Student: One glutamate on a target helix has the tip of a nanobody's CDR3 loop pressed against it. The target is a Streptococcus sodium/phosphate cotransporter, or one domain of it.

Target: MTKYLIDLSSEQLNQHESEILSSILDSSRDLERIGDHSISLVHLMEHNISKDITFSPVAVQEIDQLYHETHRMILDSLKVVIDNDLPLANELVDRHKDIAHLERRIRKNYIKRMNNGECTPLAGVNFIDLITPCTRITDHALNLVEKYLKIKFNHTFNTFEPFCF

Starting nanobody: EVQLVESGGGTVQPGGSLRLSCEVSGTIFSDHLLGWDRQAPGKQRELVATIANDGITKYADSVKGRFAISRDKDKNTVYLEMNNLKPEDTAVYYCDVGRMLRGGLLLIFSWGQGTQVTVSS

In silico complex, binder last:
Amino acid sequence: MTKYLIDLSSEQLNQHESEILSSILDSSRDLERIGDHSISLVHLMEHNISKDITFSPVAVQEIDQLYHETHRMILDSLKVVIDNDLPLANELVDRHKDIAHLERRIRKNYIKRMNNGECTPLAGVNFIDLITPCTRITDHALNLVEKYLKIKFNHTFNTFEPFCF
Amino acid sequence: EVQLVESGGGTVQPGGSLRLSCEVSGTIFSDHLLGWDRQAPGKQRELVATIANDGITKYADSVKGRFAISRDKDKNTVYLEMNNLKPEDTAVYYCDVGRMLRGGLLLIFSWGQGTQVTVSS
């Protein structure tokens, strides 16, 4: 991401493009945290493979669903920033809540499986480690959107909170 | 998808009154704010009034005491009562819907096509 922004900045940009680039650079901390958590998930998956840790078909479906939604959230958060898509930004508020609810439901289902003796403690700990970062990633994705919009539309009025159209 | 349709615009003399209506269709969540904004020729679009789900209202300083926003939840309709109108109130008025983000930004994410209000002698 940072390399792409640097490459884009080497071109001549109009005023609007320069303002967008500046807003993206100011939001870069959330992008770094998304990257860090994503790298951590890859390392966790590599570790599970190296230890021959396997999950039930239900657990695999749960992980796949959560990762798909997390991936969509990341991509759409970037689309909001690039395209100024405010209706999509509003949709991401609701999607963030839905992903958190999904993660909570997946965690509850895991606890039931563990209590029924349907998984080993080691497999259970690794399952939780794979799902826990997803809500952190979606938190950062929504924060990225909000920070970008605040910087780009930093309209402070005496009566109203900061707002954007 | 939320859709908003404004009506009630027109031409009035200074000091006159006008009532705008906004029919809201689609799903409105409890954390949504409804409101009105306006754009005069050659000027930036400005927020005029908002109403939260709990009934709390806010107004721009330029209209405070003259304008009143209200909502009829049964009819899914938002109103703007405009009194003591001035020539500077001449604008296209838009009904809008927004939502407060966790960091304190009011995101206005949809609005209607607008209704013209003209205040002239």
């Amino acid at each position: 991401m940072t390399k792409y922004l640097i490459d884009l900045s080497s071109e001549q940009l109009n005023q609007h493009e320069s303002e967008i680039l500046s807003s993206i650079l100011d939001s870069s901390r959330d992008l770094e945290r998304i990257g860090d958590h994503s790298i951590s998930l890859v390392h966790l998956m590599e570790h599970n493979i190296s230890k021959d840790i396997t999950f039930s078909p239900v657990a695999v479906q749960e992980i796949d669903q959560l990762y798909h939604e997390t991936h969509r959230m990341i991509l759409d958060s970037l689309k909001v920033v690039i395209d100024n898509d405010l209706p999509l930004a509003n949709e991401l508020v609701d999607r963030h809540k839905d992903i958190a609810h999904l993660e909570r439901r997946i965690r509850k289902n895991y606890i039931k499986r563990m209590n029924n003796g349907e998984c080993t403690p080691l497999a259970g700990v690794n399952f939780i480690d794979l799902i826990t970062p997803c809500t952190r990633i979606t938190d950062h994705a929504l924060n990225l959107v909000e920070k970008y919009l605040k910087i780009k539309f930093n309209h402070t009025f005496n009566t109203f909170e900061p707002f954007c159209f | 998808e939320v859709q908003l349709v404004e009506s009630g615009g027109g031409t009035v003399q200074p000091g006159g009154s006008l009532r705008l209506s906004c029919e809201v269709s689609g799903t409105i969540f409890s954390d949504h704010l409804l409101g009105w904004d306006r754009q005069a020729p050659g000027k930036q679009r400005e927020l005029v009034a908002t109403i939260a789900n709990d009934g709390i209202t806010k107004y721009a300083d330029s209209v405070k005491g003259r304008f009143a926003i209200s909502r009829d939840k049964d009819k899914n309709t938002v109103y703007l009562e405009m009194n003591n109108l001035k020539p500077e109130d001449t604008a296209v008025y838009y009904c809008d819907v927004g939502r407060m983000l966790r960091g304190g930004l009011l995101l206005i994410f949809s609005w209607g096509q607008g209704t013209q209000v003209t205040v002239s002698s």

What surrounds that glutamate?

Tutor: Numbering each chain sequentially, it is target E146. The site includes acidic D94 and D139, greasy L86 and L149, and a phenylalanine-rich tail. Every structure and effect on binding here comes from computation, not experiment. Each step makes replacements in the parent, the best nanobody so far.

Student: Does F29→K/M100→E/L105→V weaken or strengthen binding?

Tutor: It is predicted to strengthen it, and becomes the parent. In CDR1, F29 only grazed target D94, whereas K29 forms a salt bridge with it. In CDR3, position 100 loses target E161, and V105 keeps only target L149 and K150, giving up E146 and the tail. The pose shifts too, so no single replacement earns the credit.

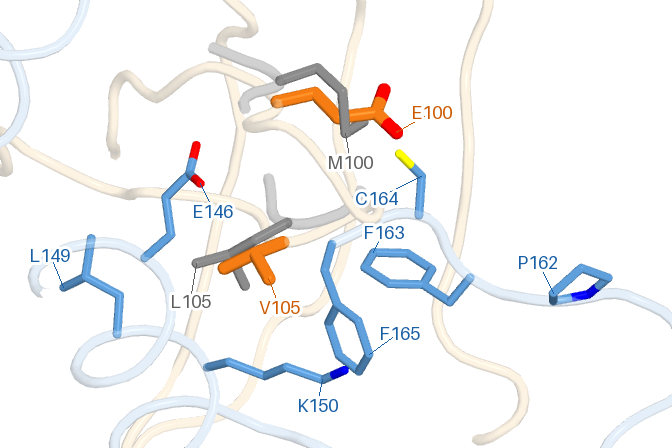
L105→V and M100→E near target E146, L149, K150 and F163, with old side chains gray, new ones orange and target residues blue. Throughout, dashed lines are the polar contacts of just the one model drawn; a bond that most other predictions lack is treated as absent in the text.

Student: What happens to binding with V105→W?

Tutor: It likely goes down, so valine stays. Tryptophan reaches target N154 and P162 through C164, but the pose moves, and both it and binder L107 lose target L149. The bulky ring may displace the loop from that leucine.

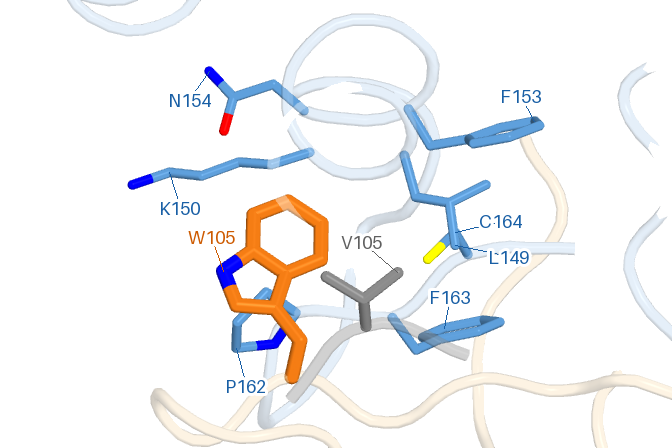
V105→W near target L149, K150, N154 and F163.

Student: Which way does Y59→W/L101→G shift affinity?

Tutor: Sharply downward in the prediction, with no reliable pose. Y59, in CDR2, hardly met target F163, while L101 lay against target V93 and E146. Glycine removes that packing and loosens the backbone, a plausible cause, though the tryptophan may contribute.

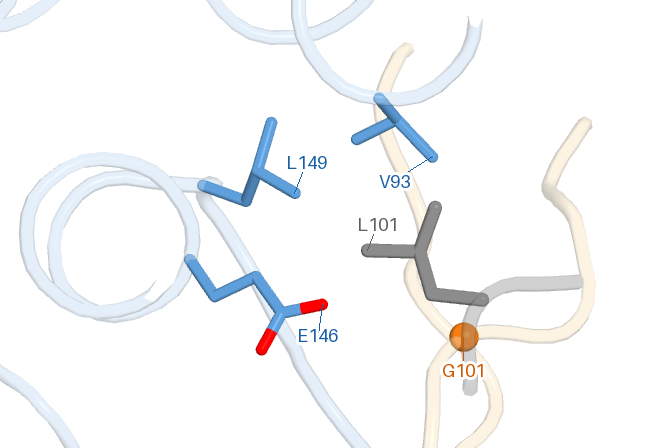
L101→G near target V93, E146 and L149.

Student: Would the nanobody hold on more firmly with R102→K/F109→N?

Tutor: No, far less firmly, by prediction, and its placement becomes uncertain. In CDR3, R102 paired with target E146 and hydrogen-bonded to N143, while F109 rested on target N90. Lysine keeps the charge but lacks arginine's broad hydrogen-bonding head, and asparagine has no ring. Either could matter.

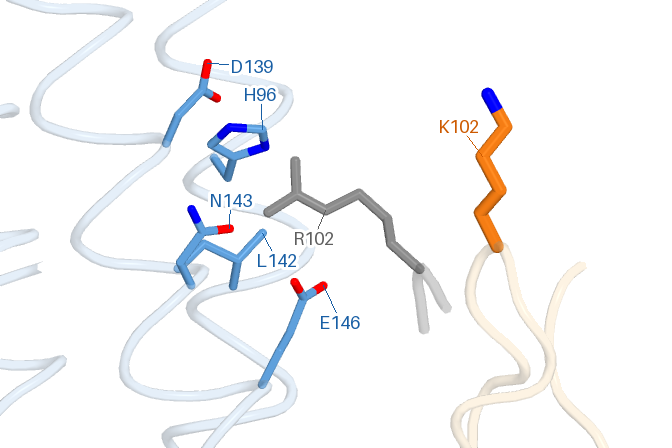
R102→K, laid onto the parent's pose, near target D139, N143 and E146.

Student: Is E100→R/V105→N/F109→I likely to hurt the interaction?

Tutor: Yes, badly, and no convincing complex emerges. E100 had no steady partner to lose. But position 105 turns polar where it packed against target L149 and K150, and position 109 loses its ring beside target N90. The three effects cannot be separated.

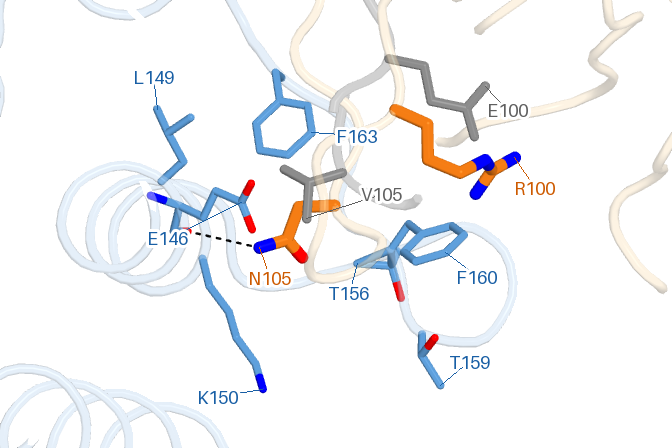
V105→N and E100→R near target L149, K150 and F163.

Student: Does T50→V/R102→N/F109→I strengthen or weaken binding?

Tutor: It is predicted to weaken it greatly, again without a dependable pose. T50, in CDR2, only brushed target F163. Asparagine at 102 cannot form arginine's salt bridge with target E146, but F109 changes too, which blurs the blame.

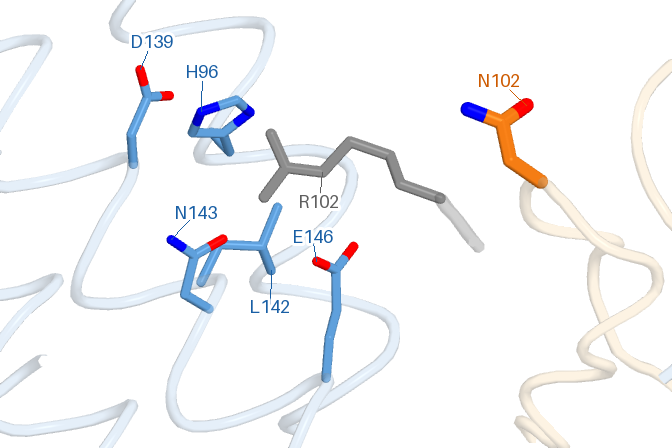
R102→N, laid onto the parent's pose, near target D139, N143 and E146.

Student: What happens to binding with E100→I?

Tutor: It likely goes up, making this the parent. Glutamate had no lasting contact, while isoleucine packs against target F157. As the pose shifts, binder L47 and K58 also meet target F160. A hydrophobic side chain probably suits this aromatic tail better than a charge.

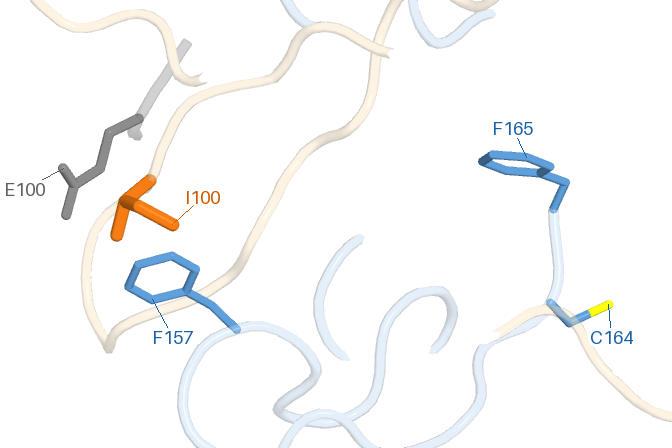
E100→I near target F157, C164 and F165.

Student: In which direction does L101→Y move affinity?

Tutor: Steeply downward, as modelled, so leucine stays. Leucine touched target V93. Tyrosine keeps that, adds target L142, V145, E146 and L149, and hydrogen-bonds to the A89 backbone. These contacts don't explain the drop, and they show that touching more need not help.

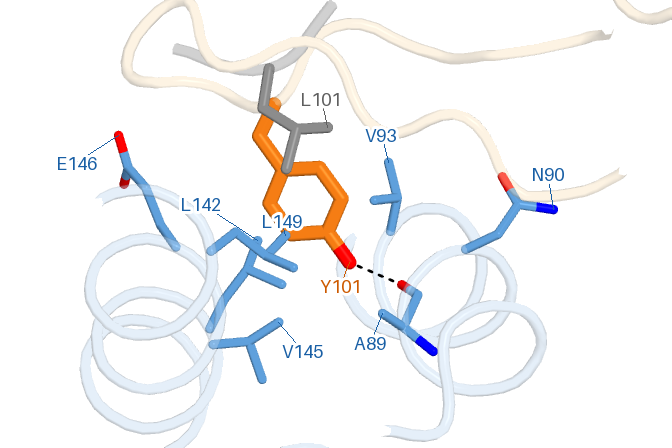
L101→Y near target A89, V93, L142 and E146.

Student: Would D31→P give a firmer hold?

Tutor: No, the expected hold is about as firm, and the parent stands. In this parent, CDR1's D31 scarcely reaches target K97, and proline has no steady contact, so little seems to be lost.

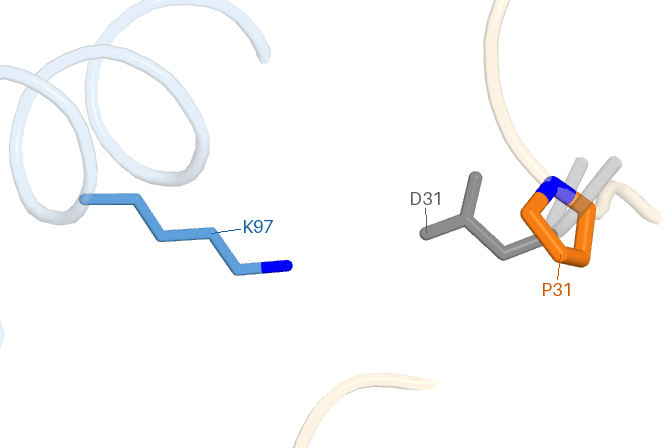
D31→P near target K97.

Student: Is H32→Y/G103→N likely to hurt?

Tutor: No, it should help, and both replacements carry forward. H32 in CDR1 only skimmed target N90, whereas tyrosine hydrogen-bonds to it. G103 had no stable partner, but asparagine bonds to the backbone of target E146. Binder R102 also gains a salt bridge with target D139. This step alone cannot say which replacement matters.

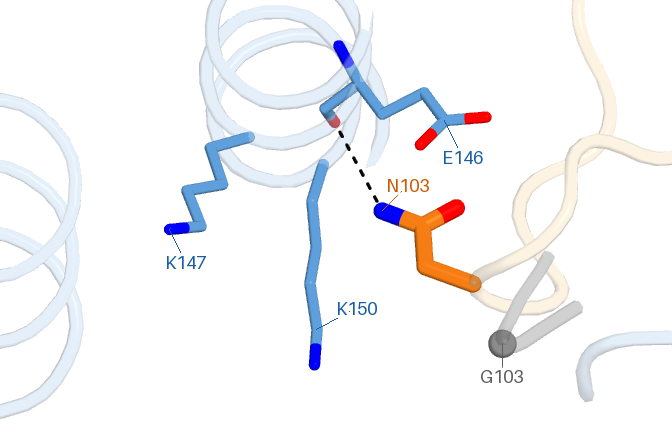
G103→N near target E146, K147 and K150.

Student: Does L107→I/F109→D weaken or strengthen binding?

Tutor: It weakens predicted binding greatly. L107, in CDR3, spanned target L86, A89, N90 and L149, while isoleucine keeps only L149. Aspartate hydrogen-bonds to target N90 but abandons F109's packing on L86. The pose shifts and binder W111 leaves that leucine too, so uncovering this greasy patch is a plausible cost.

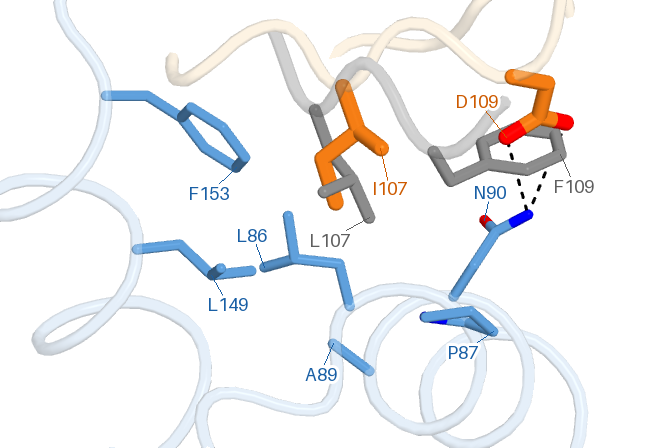
L107→I and F109→D near target L86, A89, N90 and L149.

Student: What happens to binding with Y59→L?

Tutor: It likely stays put, so tyrosine remains. Both side chains just graze target F160. The pose shifts and contacts along the tail rearrange, to no net effect.

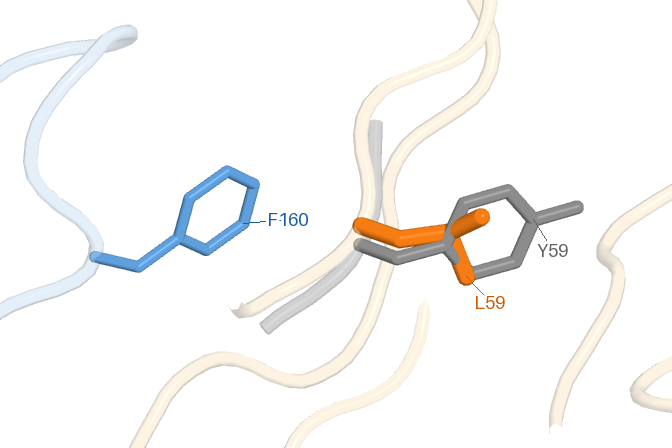
Y59→L near target F160.

Student: Which way does L101→V shift affinity?

Tutor: Neither way, with affinity likely unchanged and leucine retained. Valine touches target V93 in place of E146 and L149, and binder N103 loses its backbone hydrogen bond. Set beside the glycine and tyrosine variants, this suggests a modest aliphatic side chain suits position 101.

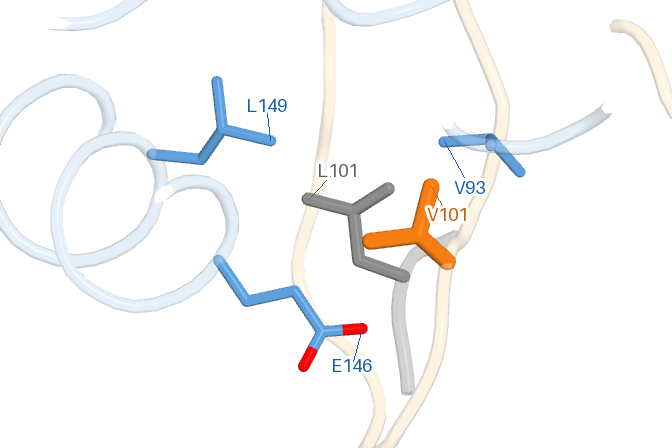
L101→V near target V93, E146 and L149.

Student: Would reverting Y32→H make the hold firmer?

Tutor: No, it is modelled as about the same, and the parent keeps tyrosine. The hydrogen bond to target N90 disappears at no clear cost, which points to G103→N as the main source of the earlier gain.

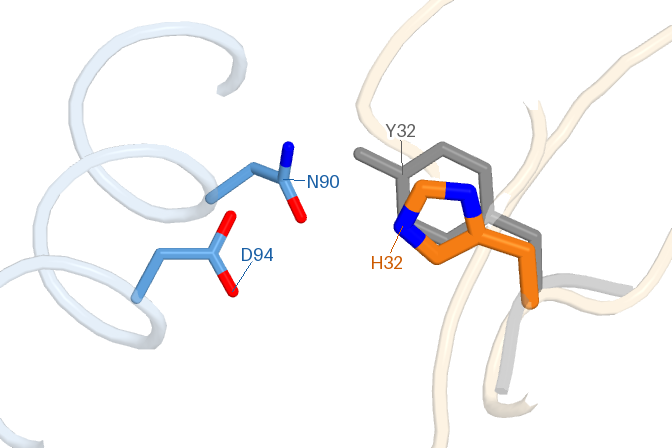
Y32→H near target N90 and D94.

Student: Is I100→M likely to hurt the interaction?

Tutor: No, it probably stays the same, and isoleucine is kept. In this parent, isoleucine lies against target F163 and F165, and methionine retains F165. Either hydrophobic side chain seems adequate.

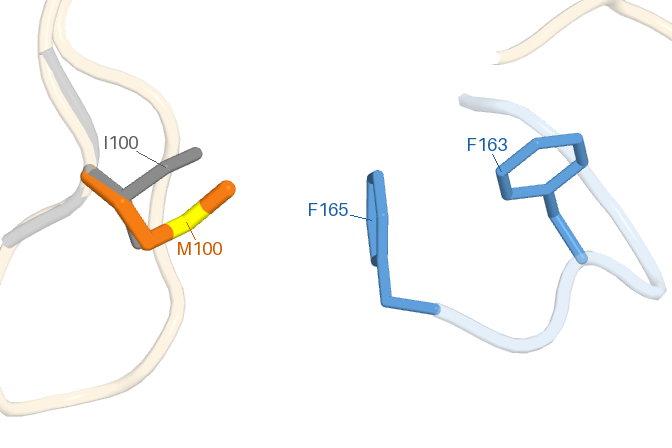
I100→M near target F163 and F165.

Student: Does D31→I/N103→L strengthen or weaken binding?

Tutor: It is predicted to weaken it severely. D31 loses the salt bridge it now makes with target K97. Leucine touches target E146 but cannot replace asparagine's hydrogen bond, and in the shifted pose binder R102 loses target D139 and L142. Proline's earlier tolerance at 31 hints that N103→L matters more, though the parent differed then.

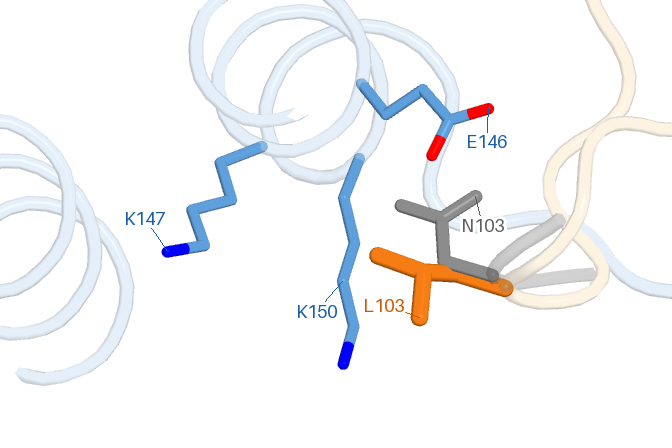
N103→L near target E146, K147 and K150.

Student: Which design comes out best overall?

Tutor: The one carrying F29→K/H32→Y/M100→I/G103→N/L105→V relative to the start. Its predicted binding is far better, with moderate confidence in the modelled interface.

Final nanobody: EVQLVESGGGTVQPGGSLRLSCEVSGTIKSDYLLGWDRQAPGKQRELVATIANDGITKYADSVKGRFAISRDKDKNTVYLEMNNLKPEDTAVYYCDVGRILRNGVLLIFSWGQGTQVTVSS

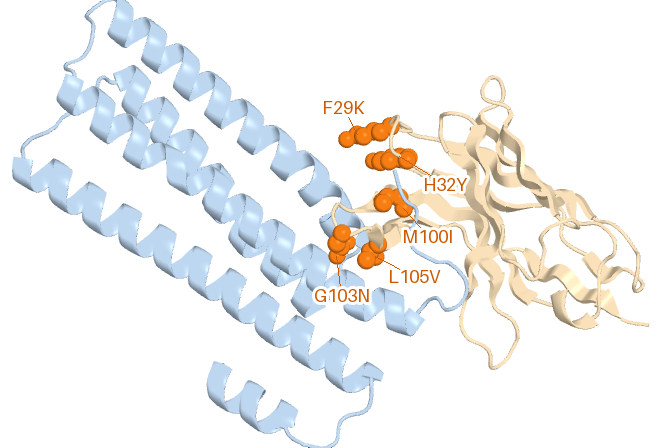
The final complex, target pale blue and nanobody pale orange, with side chains that differ from the start as orange spheres.

Student: So what does this target want from a binder?

Tutor: The predictions favor an interface carried mainly by CDR3. Binder R102 meets target D139, N143 and E146, with a polar N103 beside it, while binder K29 and R99 pair with target D94. Binder L107 and F109 cover the patch around target L86, though they, like R102, only changed alongside other residues.

They also favor isoleucine or methionine at binder position 100 against the aromatic tail, leucine or valine at 101, and a compact valine at 105 against target L149. Binder positions 31, 32 and 59 tolerate some change. Avoid large rings at 101 and 105 and glutamate at 100, and be wary of removing R102 or the hydrophobic cover over target L86.